# Side-chain replacements in a minibinder for a bacterial transcriptional regulator

The target is a transcriptional regulator from Gammaproteobacteria, possibly just one domain of the protein. Its site is mostly helical: a stretch from Leu54 to Ser63, joined by Phe14, Tyr17 and their neighbours, with loop residues at both ends of the chain.

Target sequence: MLQLIDEQDTQQAFAEYLKTKRKQAKLSREKLAVKSGVPAPTIKKFENTGQISLRQFLLLWLSLDNIS

The binder is a helical miniprotein of 77 residues.

Starting binder sequence: MSLKEIFGVSDEEAEKAYKEFKKRYGKEAEKLVKILVKEFLEVIEEKGFSEEIKKLAEKDPKLFGGAIILKLLKMLQ

Backbone model:
């Protein structure tokens, strides 16, 4: 499964998904940074390039999606 | 607490996802799943989520990891 999609394409797909979630929640990158603990410049880089560490990805995901 | 309540997936779906992942990646799958579950639990702890989520993951890390993998794959659909 993970090798069915180019790694860069997968990273971009996650970035697009979470950017959409952030906008749906009406959160600026700065407000998401406060909520997630991920710096706003890192969020911007992730949204533009898909590049992010696993830990920071999980922080963004769990700040934007409710799991409970 | 159950995987259905946390991730919206059944135990059977999570097990299938883990088995497919393991079939594709062999022993590397087990290492990758342990890292994924570890990082997920650390984030959960930082965010102050339920201790029950942590206990569920510790009871069956492979199944819990399968649930995470399945949820991530569904995000791409």
């Amino acid at each position: 499964m993970l090798q069915l999609i180019d790694e860069q394409d997968t990273q971009q797909a996650f970035a697009e998904y979470l950017k959409t979630k952030r906008k749906q929640a009406k959160l600026s990158r700065e407000k998401l940074a406060v909520k997630s603990g991920v710096p706003a410049p890192t969020i911007k880089k992730f949204e533009n390039t898909g590049q992010i560490s696993l830990r920071q990805f999980l922080l963004l995901w769990l700040s934007l999606d409710n799991i409970s | 607490m159950s995987l259905k309540e946390i991730f919206g997936v059944s135990d059977e779906e999570a097990e299938k996802a883990y088995k497919e992942f393991k079939k594709r990646y062999g022993k590397e799958a087990e290492k990758l799943v342990k890292i994924l579950v570890k990082e997920f639990l650390e984030v959960i702890e930082e965010k102050g989520f339920s201790e029950e989520i942590k206990k569920l993951a510790e009871k069956d890390p492979k199944l819990f990891g399968g649930a995470i993998i399945l949820k991530l794959l569904k995000m791409l659909q």

All structures here are predicted, and every binding outcome is computed from their interfaces, not measured. Each mutant carries one replacement and is compared with the parent sequence, meaning the best design so far.

## Binder helix 5 and the target's aromatic face

Q: The binder's Leu73, in helix 5, has no steady contact with the target. Does changing leucine 73 to isoleucine compromise predicted binding relative to the parent sequence?

A: No, it roughly matches it. Ile73 makes no steady contact either, so exchanging similar hydrophobic side chains here probably leaves the interface undisturbed. The parent sequence stays as it is.

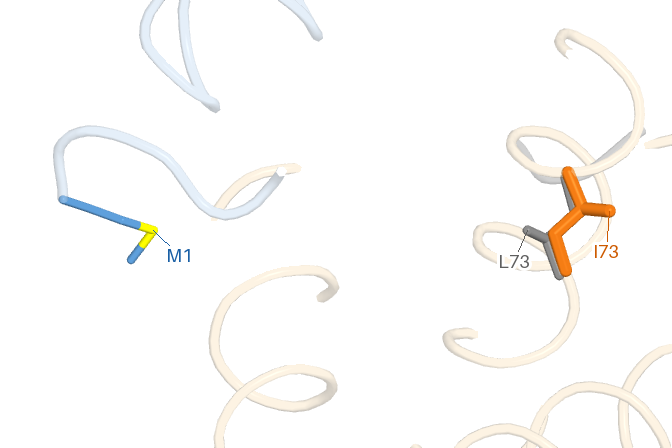
Leucine 73 to isoleucine near the target's Met1, with the old side chain gray, the new one orange and target residues blue. The close-ups each come from a single predicted structure, whose polar contacts are dashed; a bond that most other predictions lack is treated as absent in the text.

Q: The binder's Lys71 lies against the target's Trp61. What is the expected binding outcome of changing lysine 71 to isoleucine?

A: Probably much diminished binding, and the mutant cannot be placed reliably on the target. Lysine can lay its flexible chain along a tryptophan ring while keeping its charge in water, which short, branched isoleucine presumably cannot imitate.

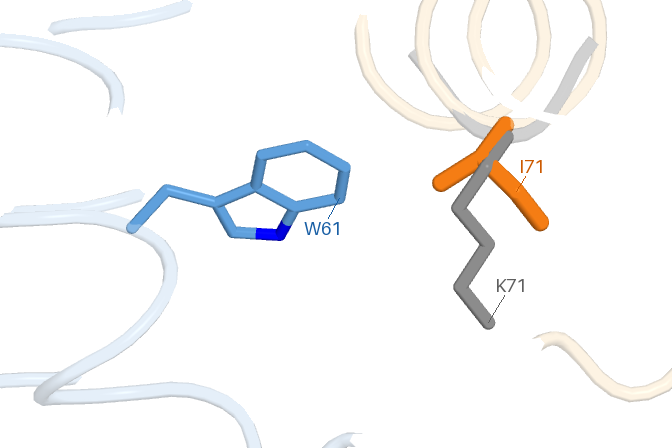
Lysine 71 to isoleucine, overlaid on the parent's pose beside the target's Trp61.

Q: The binder's Leu76 rests on the target's Ala13 and Phe14. Is the leucine 76 to serine mutant predicted to improve on the parent sequence?

A: No, it is a step backward. Ser76 still reaches Phe14 but loses Ala13, while the binder's Met75 gains the target's Phe57. A small polar side chain probably covers too little of this hydrophobic patch.

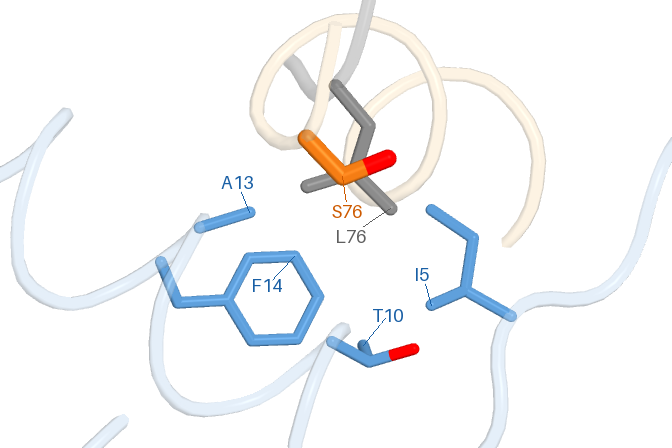
Leucine 76 to serine, with the target's Ile5, Thr10, Ala13 and Phe14.

Q: The binder's Ile68 also meets the target's Trp61. Does changing isoleucine 68 to glutamate compromise predicted binding?

A: Yes, severely, and no dependable binding arrangement emerges. The likely cost is trading a nonpolar contact for a carboxylate, which is hard to take out of water and press against an aromatic ring.

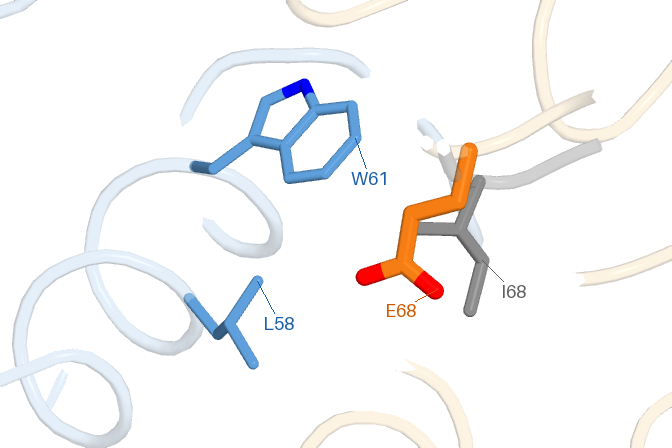
Isoleucine 68 to glutamate, with the target's Leu58 and Trp61.

Q: The binder's Met75 nestles among the target's Phe14, Tyr17 and Trp61. What is the expected binding outcome of changing methionine 75 to phenylalanine?

A: Probably far weaker binding, with the mutant's position on the target left uncertain. Methionine can bend to fit between aromatic rings, whereas a rigid ring of its own may be the wrong shape for that space.

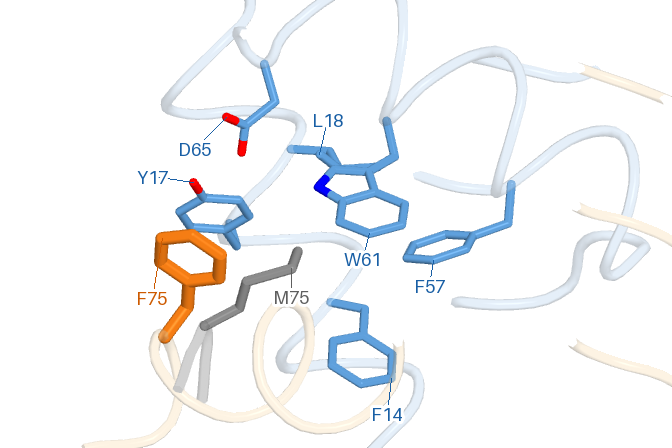
Methionine 75 to phenylalanine among target residues including Phe14, Tyr17, Phe57 and Trp61.

## The target's central helix and the surfaces flanking it

Q: The binder's Val43, in helix 3, sits against the target's Leu58, Leu59 and Leu62. Would changing valine 43 to isoleucine be predicted to improve on the parent sequence?

A: No, it is a large step backward, and the modelled complex becomes unreliable. Isoleucine is only one carbon larger and similar in chemistry, which suggests that these leucines leave very little spare room.

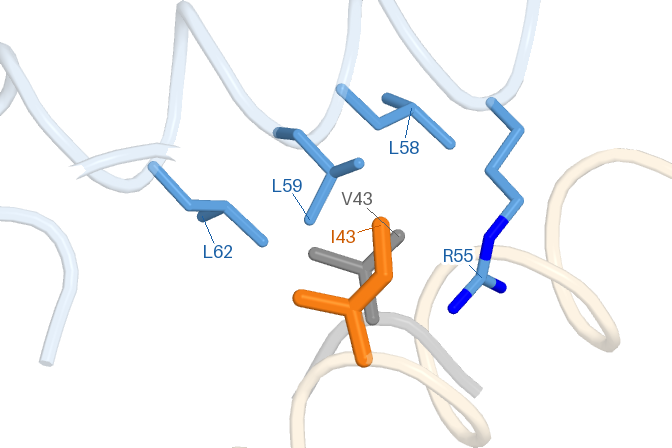
Valine 43 to isoleucine, with the target's Arg55, Leu58, Leu59 and Leu62.

Q: Back in helix 5, the binder's Met75 contacts the target's Phe14, Tyr17 and Trp61. Does changing methionine 75 to tryptophan compromise predicted binding?

A: Yes, greatly, and the prediction offers no trustworthy placement. Tryptophan is bulkier than phenylalanine and also rigid, so the same mismatch of shape may apply.

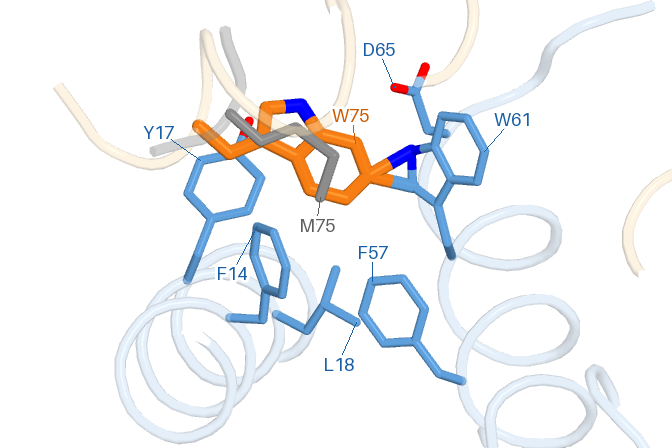
Methionine 75 to tryptophan among target residues including Phe14, Tyr17, Phe57 and Trp61.

Q: The binder's Glu42 forms a salt bridge with the target's Arg55, as do its Glu39 and Glu46. What is the expected binding outcome of changing glutamate 42 to lysine?

A: Probably sharply diminished binding, with no convincing docked structure. Reversing the charge removes an attraction to Arg55 and likely adds a repulsion, which the remaining glutamates apparently cannot offset.

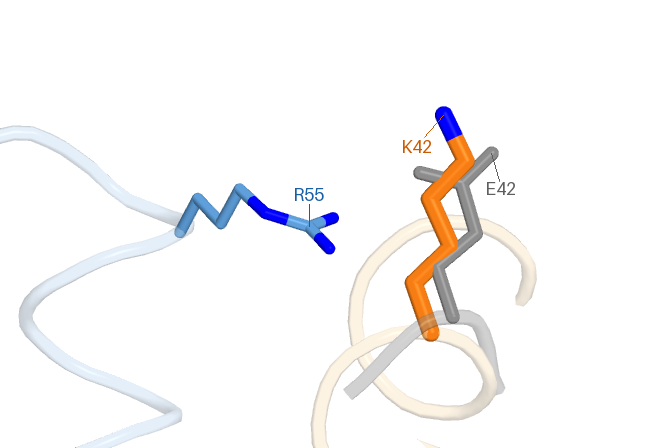
Glutamate 42 to lysine, overlaid on the parent's pose beside the target's Arg55.

Q: The binder's Phe7, in helix 1, only grazes the target's Ile67. Is the phenylalanine 7 to alanine mutant predicted to be an improvement on the parent sequence?

A: No, it falls far behind and cannot be docked with confidence. So faint a contact does not explain the loss. The ring may help hold the binder's own helices together, though that is conjecture.

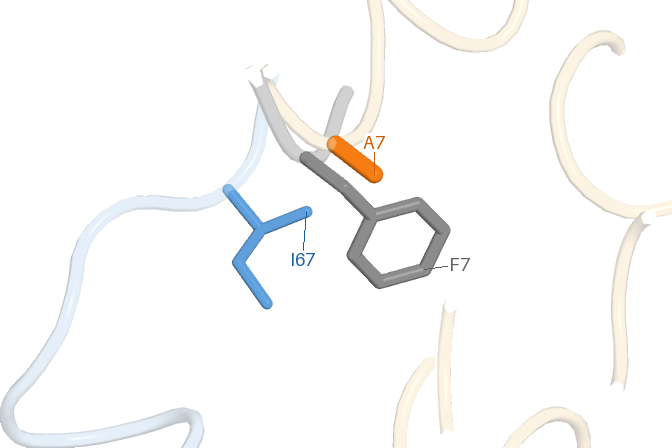
Phenylalanine 7 to alanine, overlaid on the parent's pose near the target's Ile67.

Q: The binder's Leu76 covers the target's Ala13 and Phe14. Does changing leucine 76 to phenylalanine compromise predicted binding?

A: Yes, heavily, and how the mutant would sit is unclear. The ring may be too bulky for a spot so near the target's helix. Together with the serine mutant, this suggests a preference for a medium-sized hydrophobic side chain.

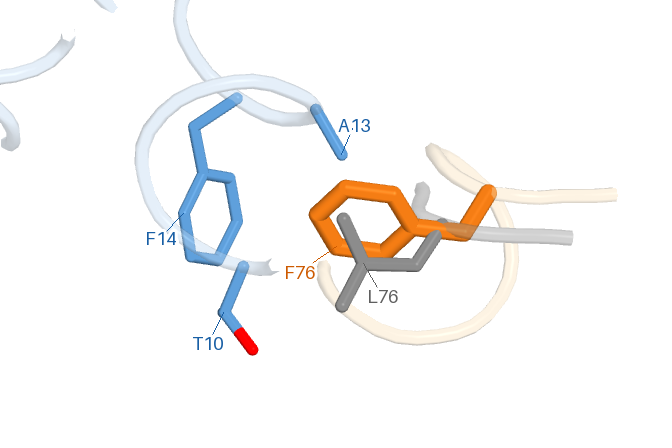
Leucine 76 to phenylalanine, with the target's Thr10, Ala13 and Phe14.

## Along binder helices 3 and 5

Q: The binder's Glu28, in helix 3, makes no steady contact with the target. What is the expected binding outcome of changing glutamate 28 to lysine?

A: Probably improved binding. Lys28 has no steady contact either, so direct interactions do not account for the gain. A shift in the binder's charge balance or helix stability is one possibility. This mutant becomes the parent sequence.

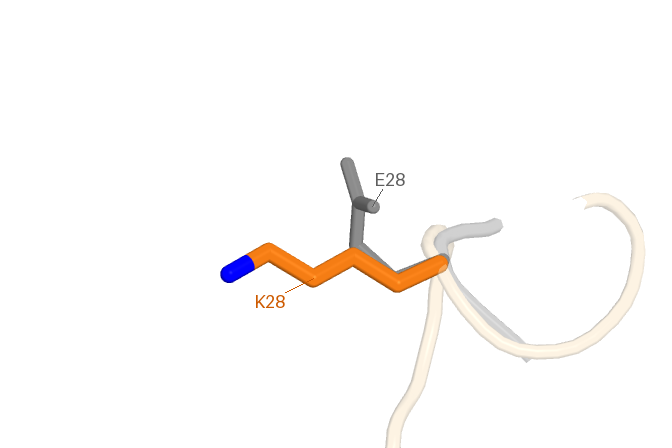
Glutamate 28 to lysine, with no target residue near enough to be drawn.

Q: The binder's Leu72 contacts the target's Phe14, Phe57 and Trp61. Is the leucine 72 to phenylalanine mutant predicted to be an improvement on the parent sequence?

A: Yes, an improvement. Phe72 keeps those partners and also reaches the target's Leu58, although the binder's Met75 loses a contact it has with the target's Leu18 in the current parent. The ring probably fills this aromatic hollow more completely than leucine does. The parent sequence now carries both Lys28 and Phe72.

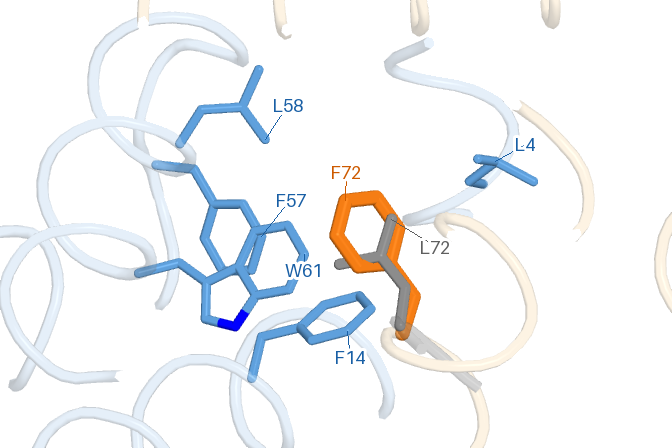
Leucine 72 to phenylalanine, with the target's Leu4, Phe14, Phe57, Leu58 and Trp61.

Q: The binder's Phe40 lies across the target's Leu58, Trp61 and Leu62. Does changing phenylalanine 40 to proline compromise predicted binding?

A: Yes, drastically, leaving no credible model of the complex. Proline removes a broad hydrophobic surface and lacks the backbone NH that a helix needs for hydrogen bonding. Lost contact and a distorted helix 3 could both contribute.

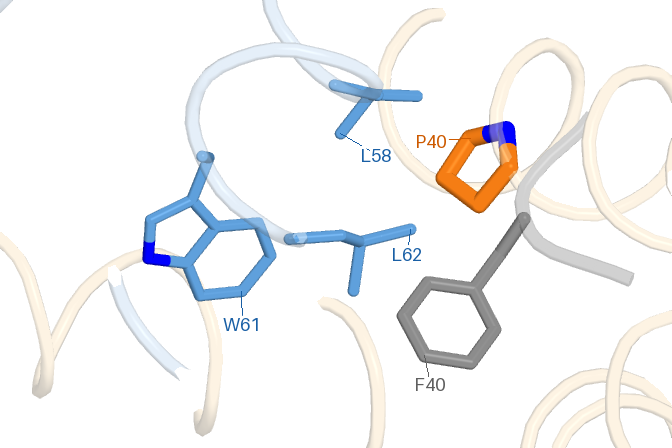
Phenylalanine 40 to proline, with the target's Leu58, Trp61 and Leu62.

## The target's chain ends and the helices between them

Q: In the current parent, the binder's Ile6 just brushes the target's Ile67 and Ser68. What is the expected binding outcome of changing isoleucine 6 to arginine?

A: Probably much diminished binding. Arg6 forms a hydrogen bond to the backbone of the target's Ile67, and the binder's Lys47, Phe49 and Ile53 pick up the target's Leu59, Leu62 and Ile67, respectively. Meanwhile, the binder's Phe72 loses the target's Leu58. These scattered changes suggest that the binder shifts into a poorer fit despite its new contacts.

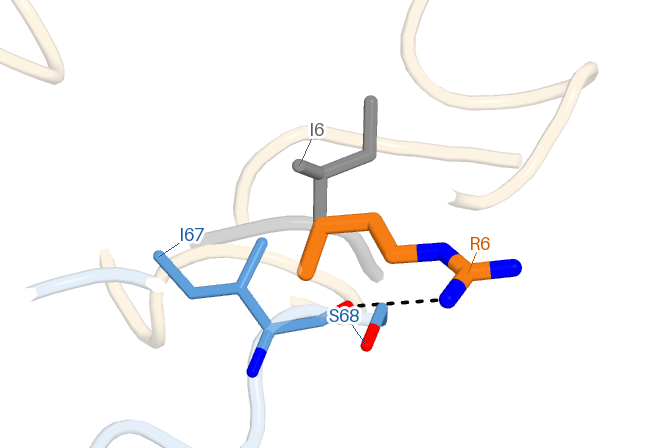
Isoleucine 6 to arginine, with the target's Ile67 and Ser68.

Q: The binder's Glu39 leans on the target's Leu54 and forms a salt bridge with its Arg55. Would the glutamate 39 to valine mutant be predicted to improve on the parent sequence?

A: No, it is a major step backward, with the binding geometry left in doubt. Glutamate offers both a short nonpolar stem for the leucine and a charge for the arginine. Valine cannot form the salt bridge and is less suited to helices, either of which may explain the loss.

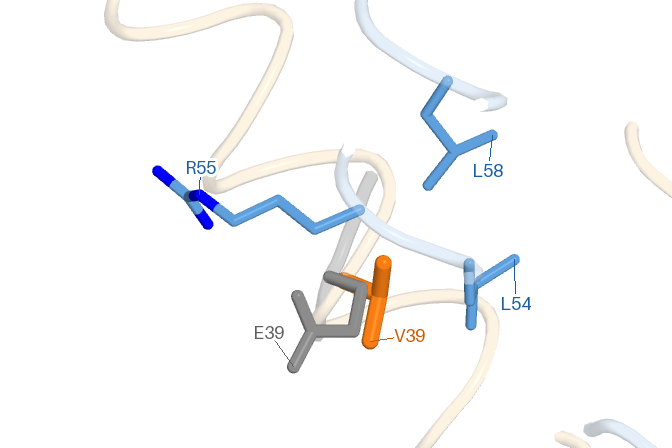
Glutamate 39 to valine, overlaid on the parent's pose with the target's Leu54, Arg55 and Leu58.

Q: The binder's Met75 now contacts the target's Phe14, Tyr17, Phe57 and Trp61. Does changing methionine 75 to tyrosine compromise predicted binding?

A: Yes, by a wide margin, and the model does not settle on a reliable placement. Phenylalanine, tryptophan and tyrosine all fare badly here, which points to their shared bulk and rigidity more than to tyrosine's hydroxyl.

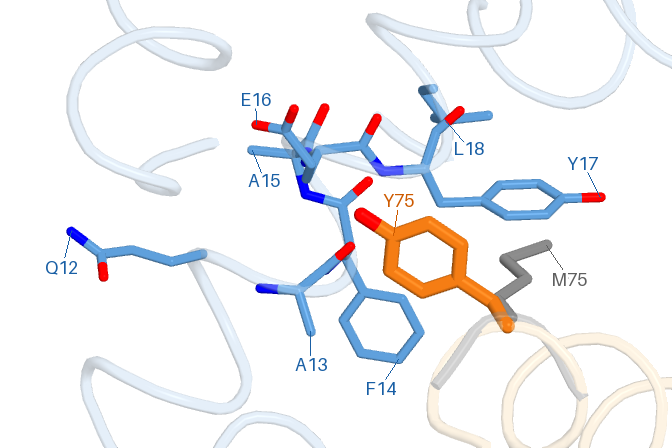
Methionine 75 to tyrosine beside the target's stretch from Gln12 to Leu18.

Q: The binder's Leu32, in helix 3, makes only glancing contact with the target's Met1. What is the expected binding outcome of changing leucine 32 to phenylalanine?

A: Probably improved binding. Phe32 settles against the target's Leu2 and Leu4. The larger ring appears to bridge a gap to this N-terminal loop, extending the hydrophobic interface. The replacement is carried forward.

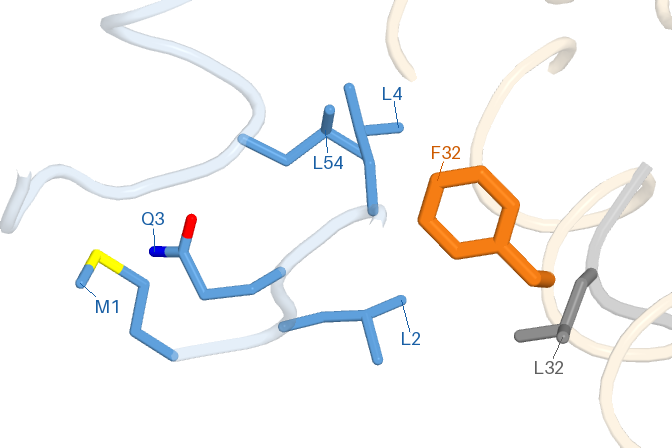
Leucine 32 to phenylalanine, with the target's Met1, Leu2, Gln3, Leu4 and Leu54.

## The whole interface

The best design combines glutamate 28 to lysine, leucine 72 to phenylalanine and leucine 32 to phenylalanine. It is predicted to bind far better than the starting design, and its interface is modelled with confidence.

Final binder sequence: MSLKEIFGVSDEEAEKAYKEFKKRYGKKAEKFVKILVKEFLEVIEEKGFSEEIKKLAEKDPKLFGGAIILKFLKMLQ

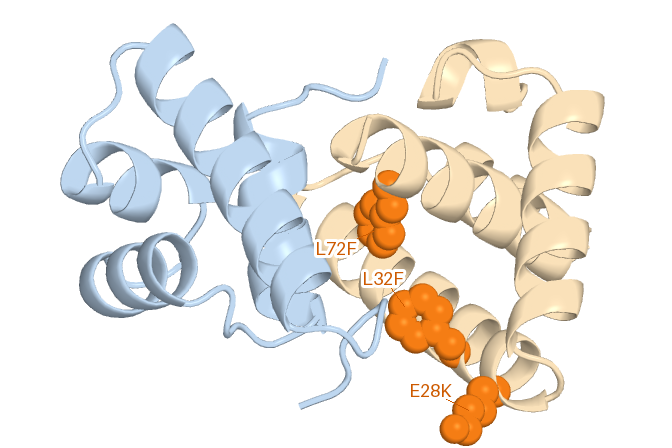
The final complex, with the target pale blue, the binder pale orange and the side chains that differ from the start as orange spheres.

The predictions favor a closely fitted hydrophobic interface carried by binder helices 3 and 5. On the target's aromatic face, they favor phenylalanine at binder position 72, flexible methionine at 75 and medium-sized leucine at 76, with Ile68 and Lys71 against the target's Trp61. The target's Leu58 and Leu62 suit the binder's broad Phe40 and compact Val43, while its Leu2 and Leu4 suit phenylalanine at 32.

Beside this core, the target's Arg55 calls for negative charge, supplied by the binder's Glu39, Glu42 and the untested Glu46. The predictions also favor Lys28, Ile6 and Phe7 in the binder, for reasons their direct contacts leave unclear.

The replacements to avoid, by these predictions, are aromatic rings at binder positions 75 and 76, serine at 76, extra bulk at 43, proline at 40, isoleucine at 71, new charges at 6 or 68, and loss of the acids at 39 or 42. Larger side chains are favored only where the target seems to leave room for them, as at 32 and 72.